Substitutions in a nanobody against Sphingobium arginine deiminase

Target, arginine deiminase from Sphingobium (possibly a single domain of it): MTLDPADMKAFDACARIVTLASLHMDANDADALVRLFTEDLEFVRPSTYPDVAIRGRAELHAAIAERDRHMVSRHIASNIAPYRVSADRIVVKSYFTHFRGWRDIGSDEPIPITETLRSMGEYEDHLVCADGEWLIARRVAKFLFGGL

Starting nanobody: QVQLVESGGGLVQAGGSLRLSCAVSGRTNFLYFMGWFRQAPGKEREFVAGILLRRGTTYVADSAKGRFTISRDNAKNSVYLQMDSLKPEDTALYYCAADDWFSKSFQTKSRLFEYWGQGTQVTVSS

Predicted starting complex, target first:
């Protein structure tokens, strides 16, 4: 816990950005999502081979905008812990719990939990501050459960 | 874990045919996309063909259109690449790839895919 009021404000902003990233991703709002990241962002995903990464807003935008509309996805951010690195750099560590399922477009029927894909892992987000705005420059995802 | 194993490569004369297979095992129900990339010596991996696993939509690179067909067999957890009218420039190491997403706009960027097989060699002699 920090006692510095400036840290508390910056930590709250960075934690909100991490939460909003999950919400925008799950809403398929590619425009809103990429605005939370720097132009030259890097989103590193776990891989059975080295260096799987989405680089830059255009690639991130496409990953969300071109998603199958039958997919329903929810990333639940939790244990969100910001740490100051410098005046303009904050690292946020968090857990994610991810549910994914499929249903007909326009259906509001709940997907049975037994038919959902579930995974859990960790995000390490490196945020930078530019012109008073915190943005994610680098996200590293690490799966711990679920195998993806 | 997801594991991908390619088979079906070999030596073939120009104009001939081969059928590549990719068997997938493990926690496969997360997968959205499976497909094939290839890499000739000294070149980067390039996209060949892919299929969206739930809808069956296929994508084929321009260099392979009309000659290569991708298909899947859900019962065998397998994806196949039928390669007809083979040319010497098709000589390459062919990799099966899979991911829980796919971007039509960036399908040529192999670094966007998480799961890969070890590759199977296709050699087309003149």
């Amino acid at each position: 816990m920090t006692l510095d009021p400036a840290d508390m404000k910056a930590f709250d902003a960075c934690a909100r950005i991490v939460t909003l990233a999950s919400l925008h991703m799950d809403a398929n709002d590619a425009d809103a999502l990429v605005r939370l990241f720097t132009e030259d962002l890097e989103f590193v995903r776990p891989s059975t081979y080295p260096d799987v990464a989405i680089r830059g807003r255009a690639e991130l935008h496409a990953a969300i905008a071109e998603r199958d509309r039958h997919m329903v996805s929810r990333h639940i951010a939790s244990n969100i812990a910001p740490y100051r690195v410098s005046a303009d750099r904050i690292v946020v560590k968090s857990y994610f719990t991810h549910f994914r399922g499929w249903r007909d477009i326009g259906s509001d029927e709940p997907i049975p939990i037994t038919e959902t894909l579930r995974s859990m892992g960790e995000y390490e987000d490196h945020l930078v501050c530019a012109d008073g705005e915190w943005l994610i420059a680098r996200r590293v995802a690490k799966f711990l459960f679920g195998g993806l | 874990q997801v594991q991908l194993v390619e088979s079906g490569g070999g030596l073939v004369q120009a104009g001939g045919s081969l059928r590549l297979s990719c068997a997938v095992s493990g926690r496969t129900n997360f997968l959205y996309f499976m497909g094939w990339f290839r890499q000739a010596p000294g070149k980067e991996r390039e996209f060949v063909a892919g299929i969206l696993l739930r809808r069956g939509t296929t994508y084929v690179a321009d260099s392979a259109k009309g000659r290569f067909t991708i298909s899947r067999d859900n019962a065998k957890n397998s994806v196949y690449l039928q390669m007809d009218s083979l040319k010497p420039e098709d000589t390459a190491l062919y990799y099966c790839a899979a991911d829980d997403w796919f971007s039509k706009s960036f399908q040529t960027k192999s670094r966007l895919f998480e799961y890969w097989g070890q590759g199977t060699q296709v050699t087309v002699s003149s």

The site combined a helical stretch of the target, from E59 to E66, with loops bearing R45, S47, D68 and H70 and strands bearing R100 and W102. The nanobody met it mainly through CDR3, with help from CDR1 and CDR2. Numbering is sequential along each chain, not by an antibody scheme, and residues belong to the nanobody unless marked as the target's.

The structures were all modeled, so every effect on binding described here is a prediction, not a measurement. Each mutant was made from the baseline, the best design up to that point, and compared with it.

1. F30G+R55T. F30 in CDR1 lay against target L117 and L148, and R55 in CDR2 hydrogen-bonded to target H70. The mutant came out ahead in the prediction and became the baseline. G30 only grazed the target and T55 made no lasting contact. However, R54 left target W102 to form a salt bridge with target D68 and rest on H70, while framework R45 hydrogen-bonded to target Y49. Removing two bulky side chains may have let their neighbors settle better.

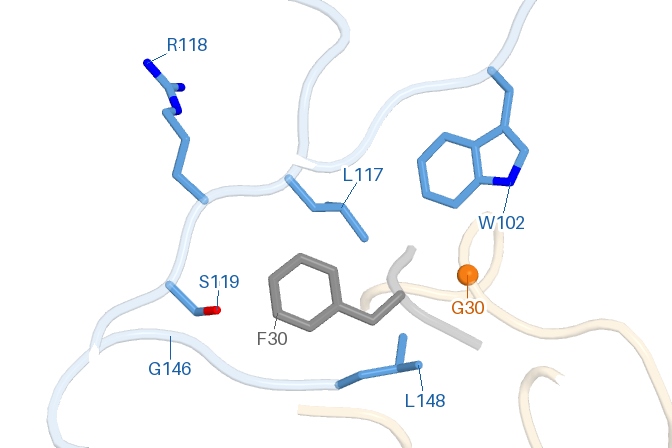
F30G near target W102, L117 and L148, with the old side chain gray, the new one orange and target residues blue. Here and below, any dashes link polar atoms that lie close in one sampled model; the description keeps to bonds found in a majority of the models.

2. G30Q+F106H. G30 brushed target R100, W102, L117 and L148, while F106 in CDR3 sat on target A58, E59 and A62. The calculation strongly disfavored this pair, and no reliable binding pose emerged. A polar histidine may have been a poor cover for the helix's alanines, though the glutamine could also have been responsible.

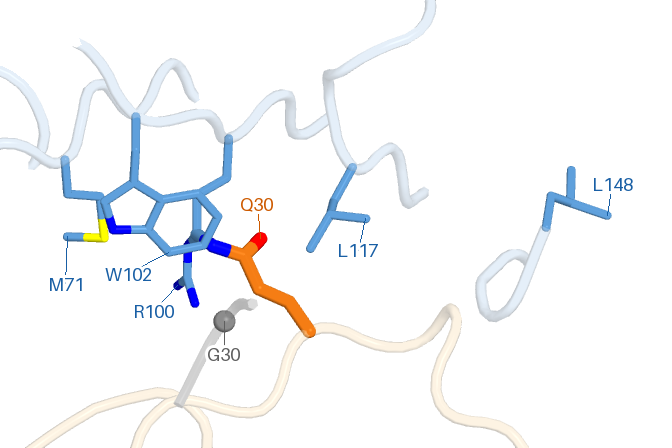
G30Q with target M71, R100, W102, L117 and L148.

3. G30L+R111E. G30 had only its glancing contacts. R111 in CDR3 hydrogen-bonded to the backbone of target A53 and formed a salt bridge with target E59, despite lying against the like-charged target R55. This mutant ranked far lower and could not be placed with confidence. Glutamate would suit target R55 but repel E59, so the salt bridge may have mattered more. The leucine's share was unknown.

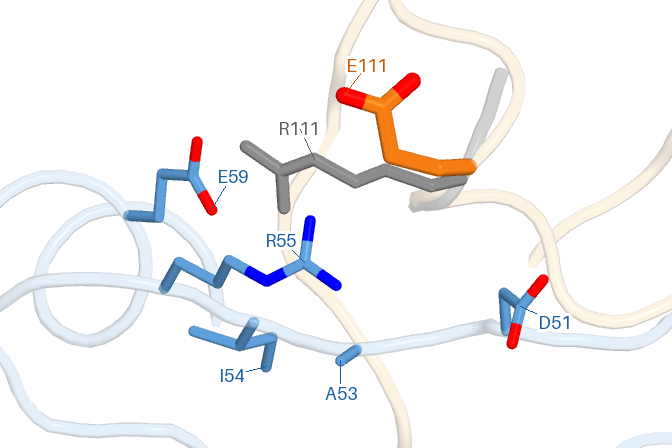
R111E laid onto the earlier pose, beside target A53, R55 and E59.

4. S103M+L112I. In CDR3, S103 hydrogen-bonded to target E66, and L112 nestled against target I54 and E59. The substitutions were expected to reduce affinity sharply, and the model found no convincing complex. Methionine lacks the serine's hydroxyl, and isoleucine branches closer to the backbone than leucine, so either could have unsettled the loop.

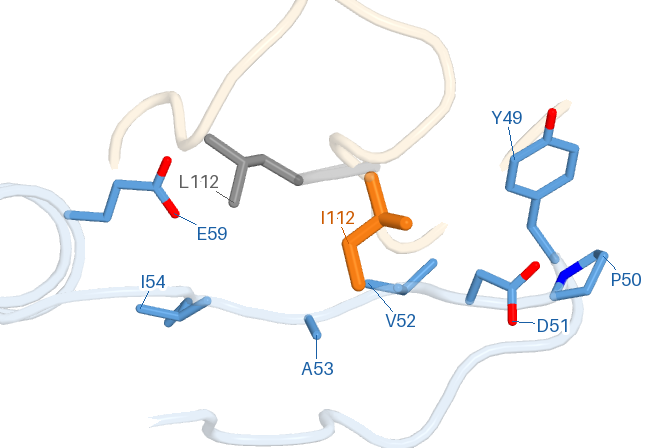
L112I superimposed on the earlier pose, near target V52, I54 and E59.

5. N29D+S103P. N29 in CDR1 rested on target W102 and L117, and S103 had its hydrogen bond to target E66. The mutant came out behind in the prediction. D29 hardly reached target L117, and P103 touched target E66 without bonding to it. G30 gained a backbone hydrogen bond to target R100, but that apparently did not offset the losses, which included the framework bond to target Y49.

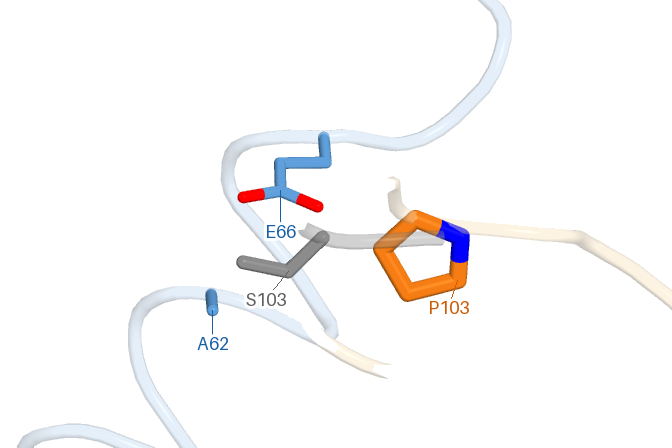
S103P beside target A62 and E66.

6. R27K+L112R. R27 in CDR1 leaned on target L117, and L112 on target I54 and E59. The pair was heavily disfavored by the calculation, which gave no trustworthy pose. R27K preserved the charge, so the likelier problem was putting a charged group against the hydrophobic target I54, although the two were not tested separately.

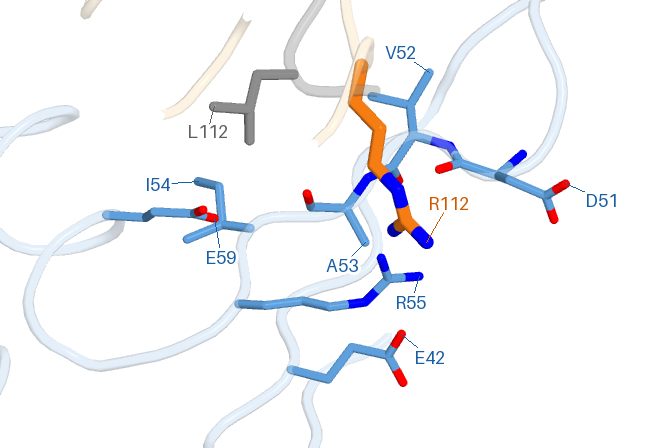
L112R laid onto the earlier pose, near target I54, R55 and E59.

7. D100H+Y115W. In CDR3, D100 formed salt bridges with target R45 and R100, while Y115 touched target L148 and hydrogen-bonded to its backbone. The prediction put this mutant far behind. Both new rings contacted target L148, and H100 made a backbone hydrogen bond to target R100, but the two salt bridges and the tyrosine's bond were gone. Losing a negative charge between two arginines was a plausible cause.

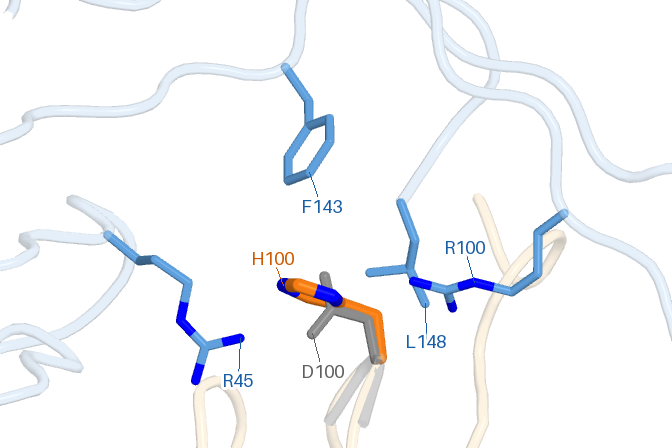
D100H with target R45, R100, F143 and L148, the old binder laid onto the new pose.

8. F102V+R111K. F102 in CDR3 barely reached target E66, whereas R111 engaged target A53, R55 and E59. The mutant ranked much lower, with no dependable pose. Lysine keeps the positive charge, but it lacks the broad guanidinium group that can bond to a backbone carbonyl and a carboxylate together. That may explain the result, though the valine could have contributed.

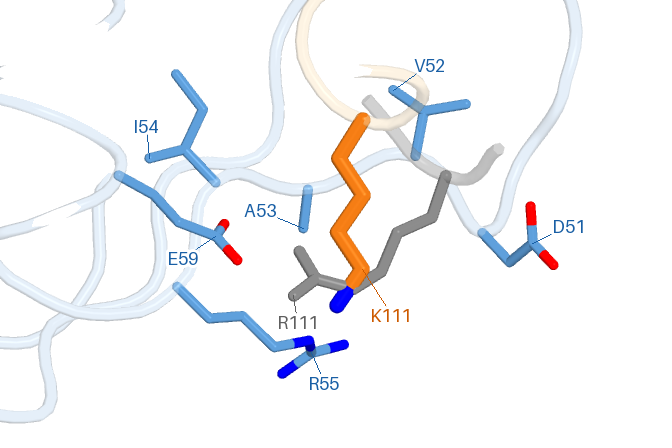
R111K with target A53, I54, R55 and E59.

9. W101Y+F102K. W101 in CDR3 covered target A62 and A63, and F102 skimmed target E66. A large reduction in affinity was expected, and the binding geometry became uncertain. Tyrosine offers less nonpolar surface than tryptophan, and the lysine may have been repelled by nearby target R67.

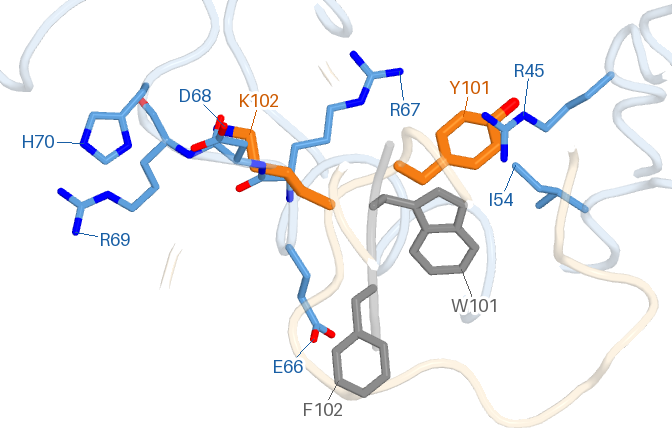
W101Y+F102K placed on the earlier pose, with target R45, E66, R67 and D68.

10. F102V+L112F. F102 was again just in reach of target E66, and L112 lay on target I54 and E59. The calculation disfavored the mutant. F112 kept both contacts and made a backbone hydrogen bond to target R45, while V102 grazed target R67. K109 lost its salt bridge to target E59, perhaps because the larger ring displaced the loop. Since a pose survived with F102V here, R111K became the likelier culprit in mutant 8.

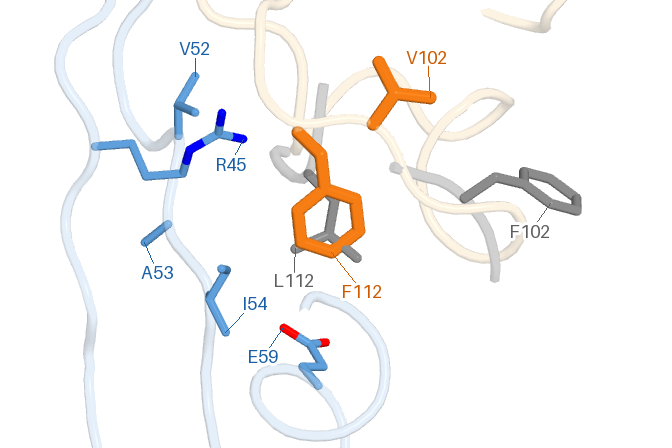
L112F+F102V, with target R45, I54 and E59.

11. N29Y+Q107L. N29 lay on target W102 and L117, and Q107 in CDR3 had no consistent contact. This mutant ranked higher and took over as the baseline. Neither new side chain held a steady contact in this model, but the pose shifted. Y32 gained a hydrogen bond to target D68, T55 reached target H70, and W101 met target R45. R54 lost its salt bridge, and framework R45 left target Y49. The benefit seemed indirect and could not be assigned to either substitution.

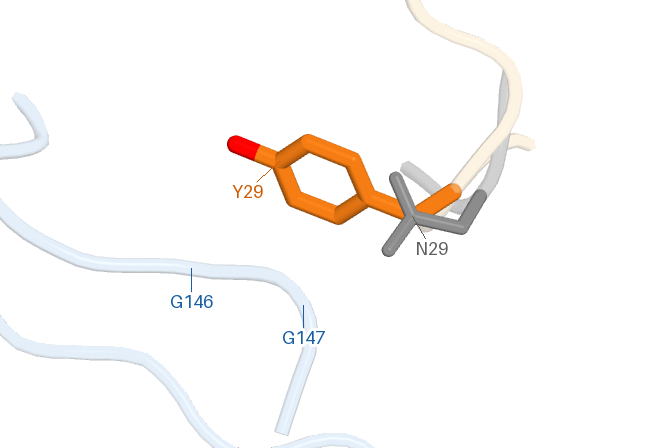
N29Y near target G146 and G147, the old binder laid onto the new pose.

12. R54E+Y115A. In the shifted pose, neither R54 nor Y115 held a persistent contact with the target. The substitutions were expected to enhance affinity, and both were carried forward. E54 settled against target W102, while A115 stayed clear. D100 gained a salt bridge to target R45 and a hydrogen bond to target S47, as E114 gave up its own bridge to that arginine. The gain may have come from this rearrangement, the new tryptophan contact or both.

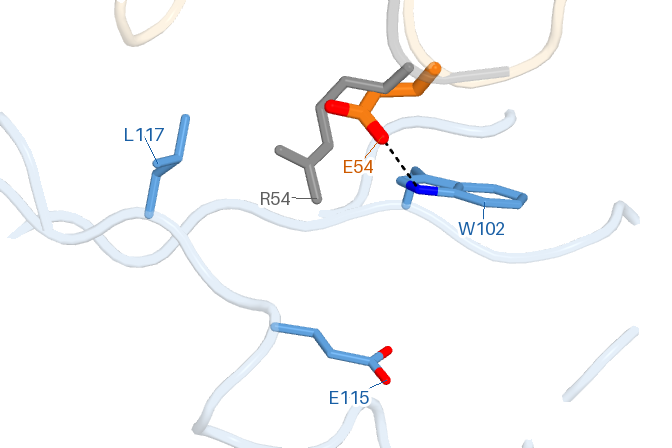
R54E with target W102, E115 and L117.

13. S103A+F106G. By now S103 sat on target A63 and hydrogen-bonded to the backbone of target A62 and A63, while F106 lay against target R45 and A63. The mutant fell far behind in the prediction and yielded no credible pose. Deleting both the hydroxyl and the ring probably removed much of CDR3's grip on the helix.

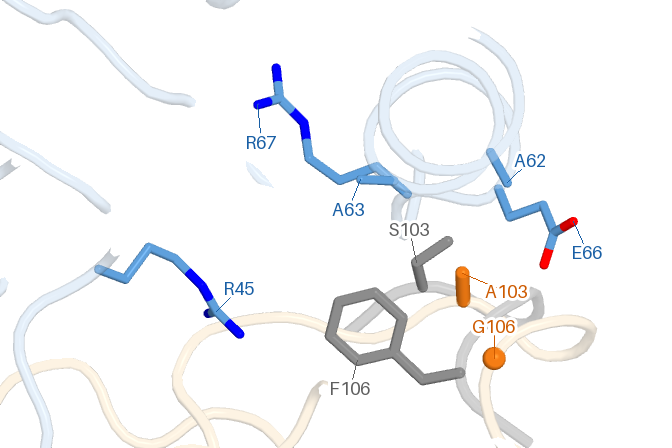
S103A+F106G with target R45, A62, A63 and E66.

14. T108V+A115D. Neither of the original CDR3 residues touched the target consistently. The mutant ranked far lower. V108 and D115 made no stable contacts either, yet L52 lost target D68, T55 lost target H70 and W101 lost target A63. Direct contacts did not explain this, and a change in loop shape was only one possibility.

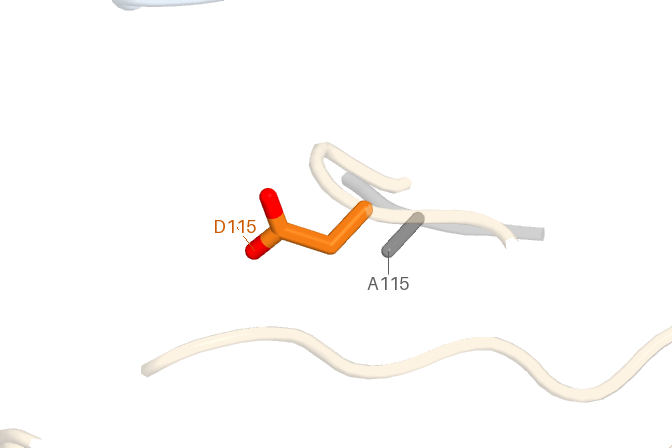
A115D, with no target residue close enough to be drawn.

15. S103L+E114R. S103 had its bonds to the target helix backbone, and E114 in CDR3 rested on target S47. The calculation came down strongly against the pair. L103 still touched target A63 but without the hydrogen bonds, and R114 lay against target R45, P46 and S47, bringing two positive charges together. The pose moved, gaining contacts at target L117 and L148 and losing some at D68 and H70. Repulsion and the missing hydroxyl were both plausible causes.

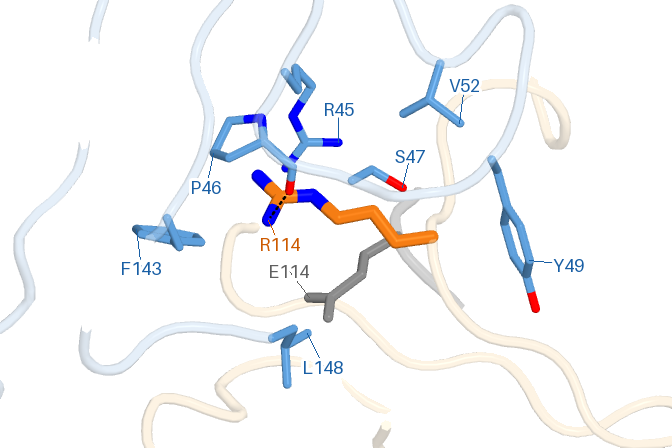
E114R beside target R45, P46 and S47.

16. G30N+D100E. G30 and D100 each made a backbone hydrogen bond to target R100, and D100 also bonded to target R45 and S47. This mutant was expected to reduce affinity. Both backbone bonds survived, N30 reached target L117 and G147, and E100 bridged both target arginines while touching F143 and L148. However, the bond to target S47 disappeared, along with the one from S105 to the target A63 backbone. The longer side chains may have gained local contacts at the expense of the overall fit.

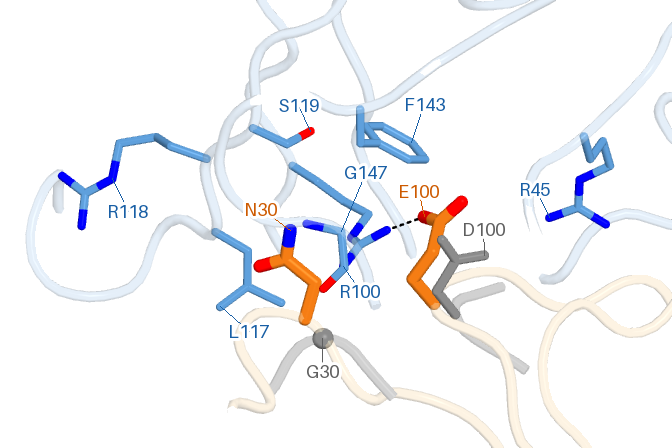
D100E+G30N with target R45, R100, L117, F143 and G147.

The best design overall was mutant 12, carrying N29Y+F30G+R54E+R55T+Q107L+Y115A. It ranked far higher than the start and had a confidently modeled interface, in which Y29 lay on target G146 and G147.

Final nanobody: QVQLVESGGGLVQAGGSLRLSCAVSGRTYGLYFMGWFRQAPGKEREFVAGILLETGTTYVADSAKGRFTISRDNAKNSVYLQMDSLKPEDTALYYCAADDWFSKSFLTKSRLFEAWGQGTQVTVSS

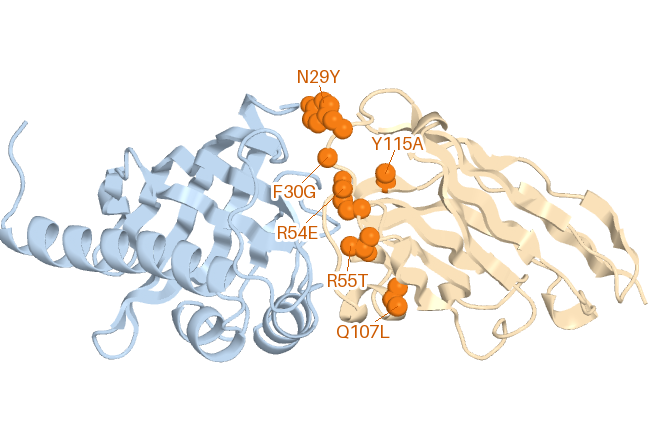
The whole final complex, with the target pale blue, the nanobody pale orange and side chains that differ from the start as orange spheres.

For this target, the predictions favored an interface carried by the original CDR3 core. That meant aspartates at 99 and 100 facing target R45, aromatic W101 and F106 over target A63, and a small hydroxyl at 103 bonding to the helix backbone. It also meant K109 and R111 paired with target E59, and leucine at 112 against target I54. Around that core, the favored design had glycine at 30 bonding to target R100, Y32 on target D68, and E54 and T55 on target W102 and H70.

The calculations argued against neutralizing or lengthening D100, replacing S103, R111 or L112 even conservatively, and removing the phenyl ring at 106. Mutants with a side chain restored at 30, arginine at 114 near target R45, or aspartate at 115 also ranked lower. Every substitution came with a partner, so these preferences remain inferences. The predicted gains came from changing residues with few or no contacts and leaving the core's side chains intact.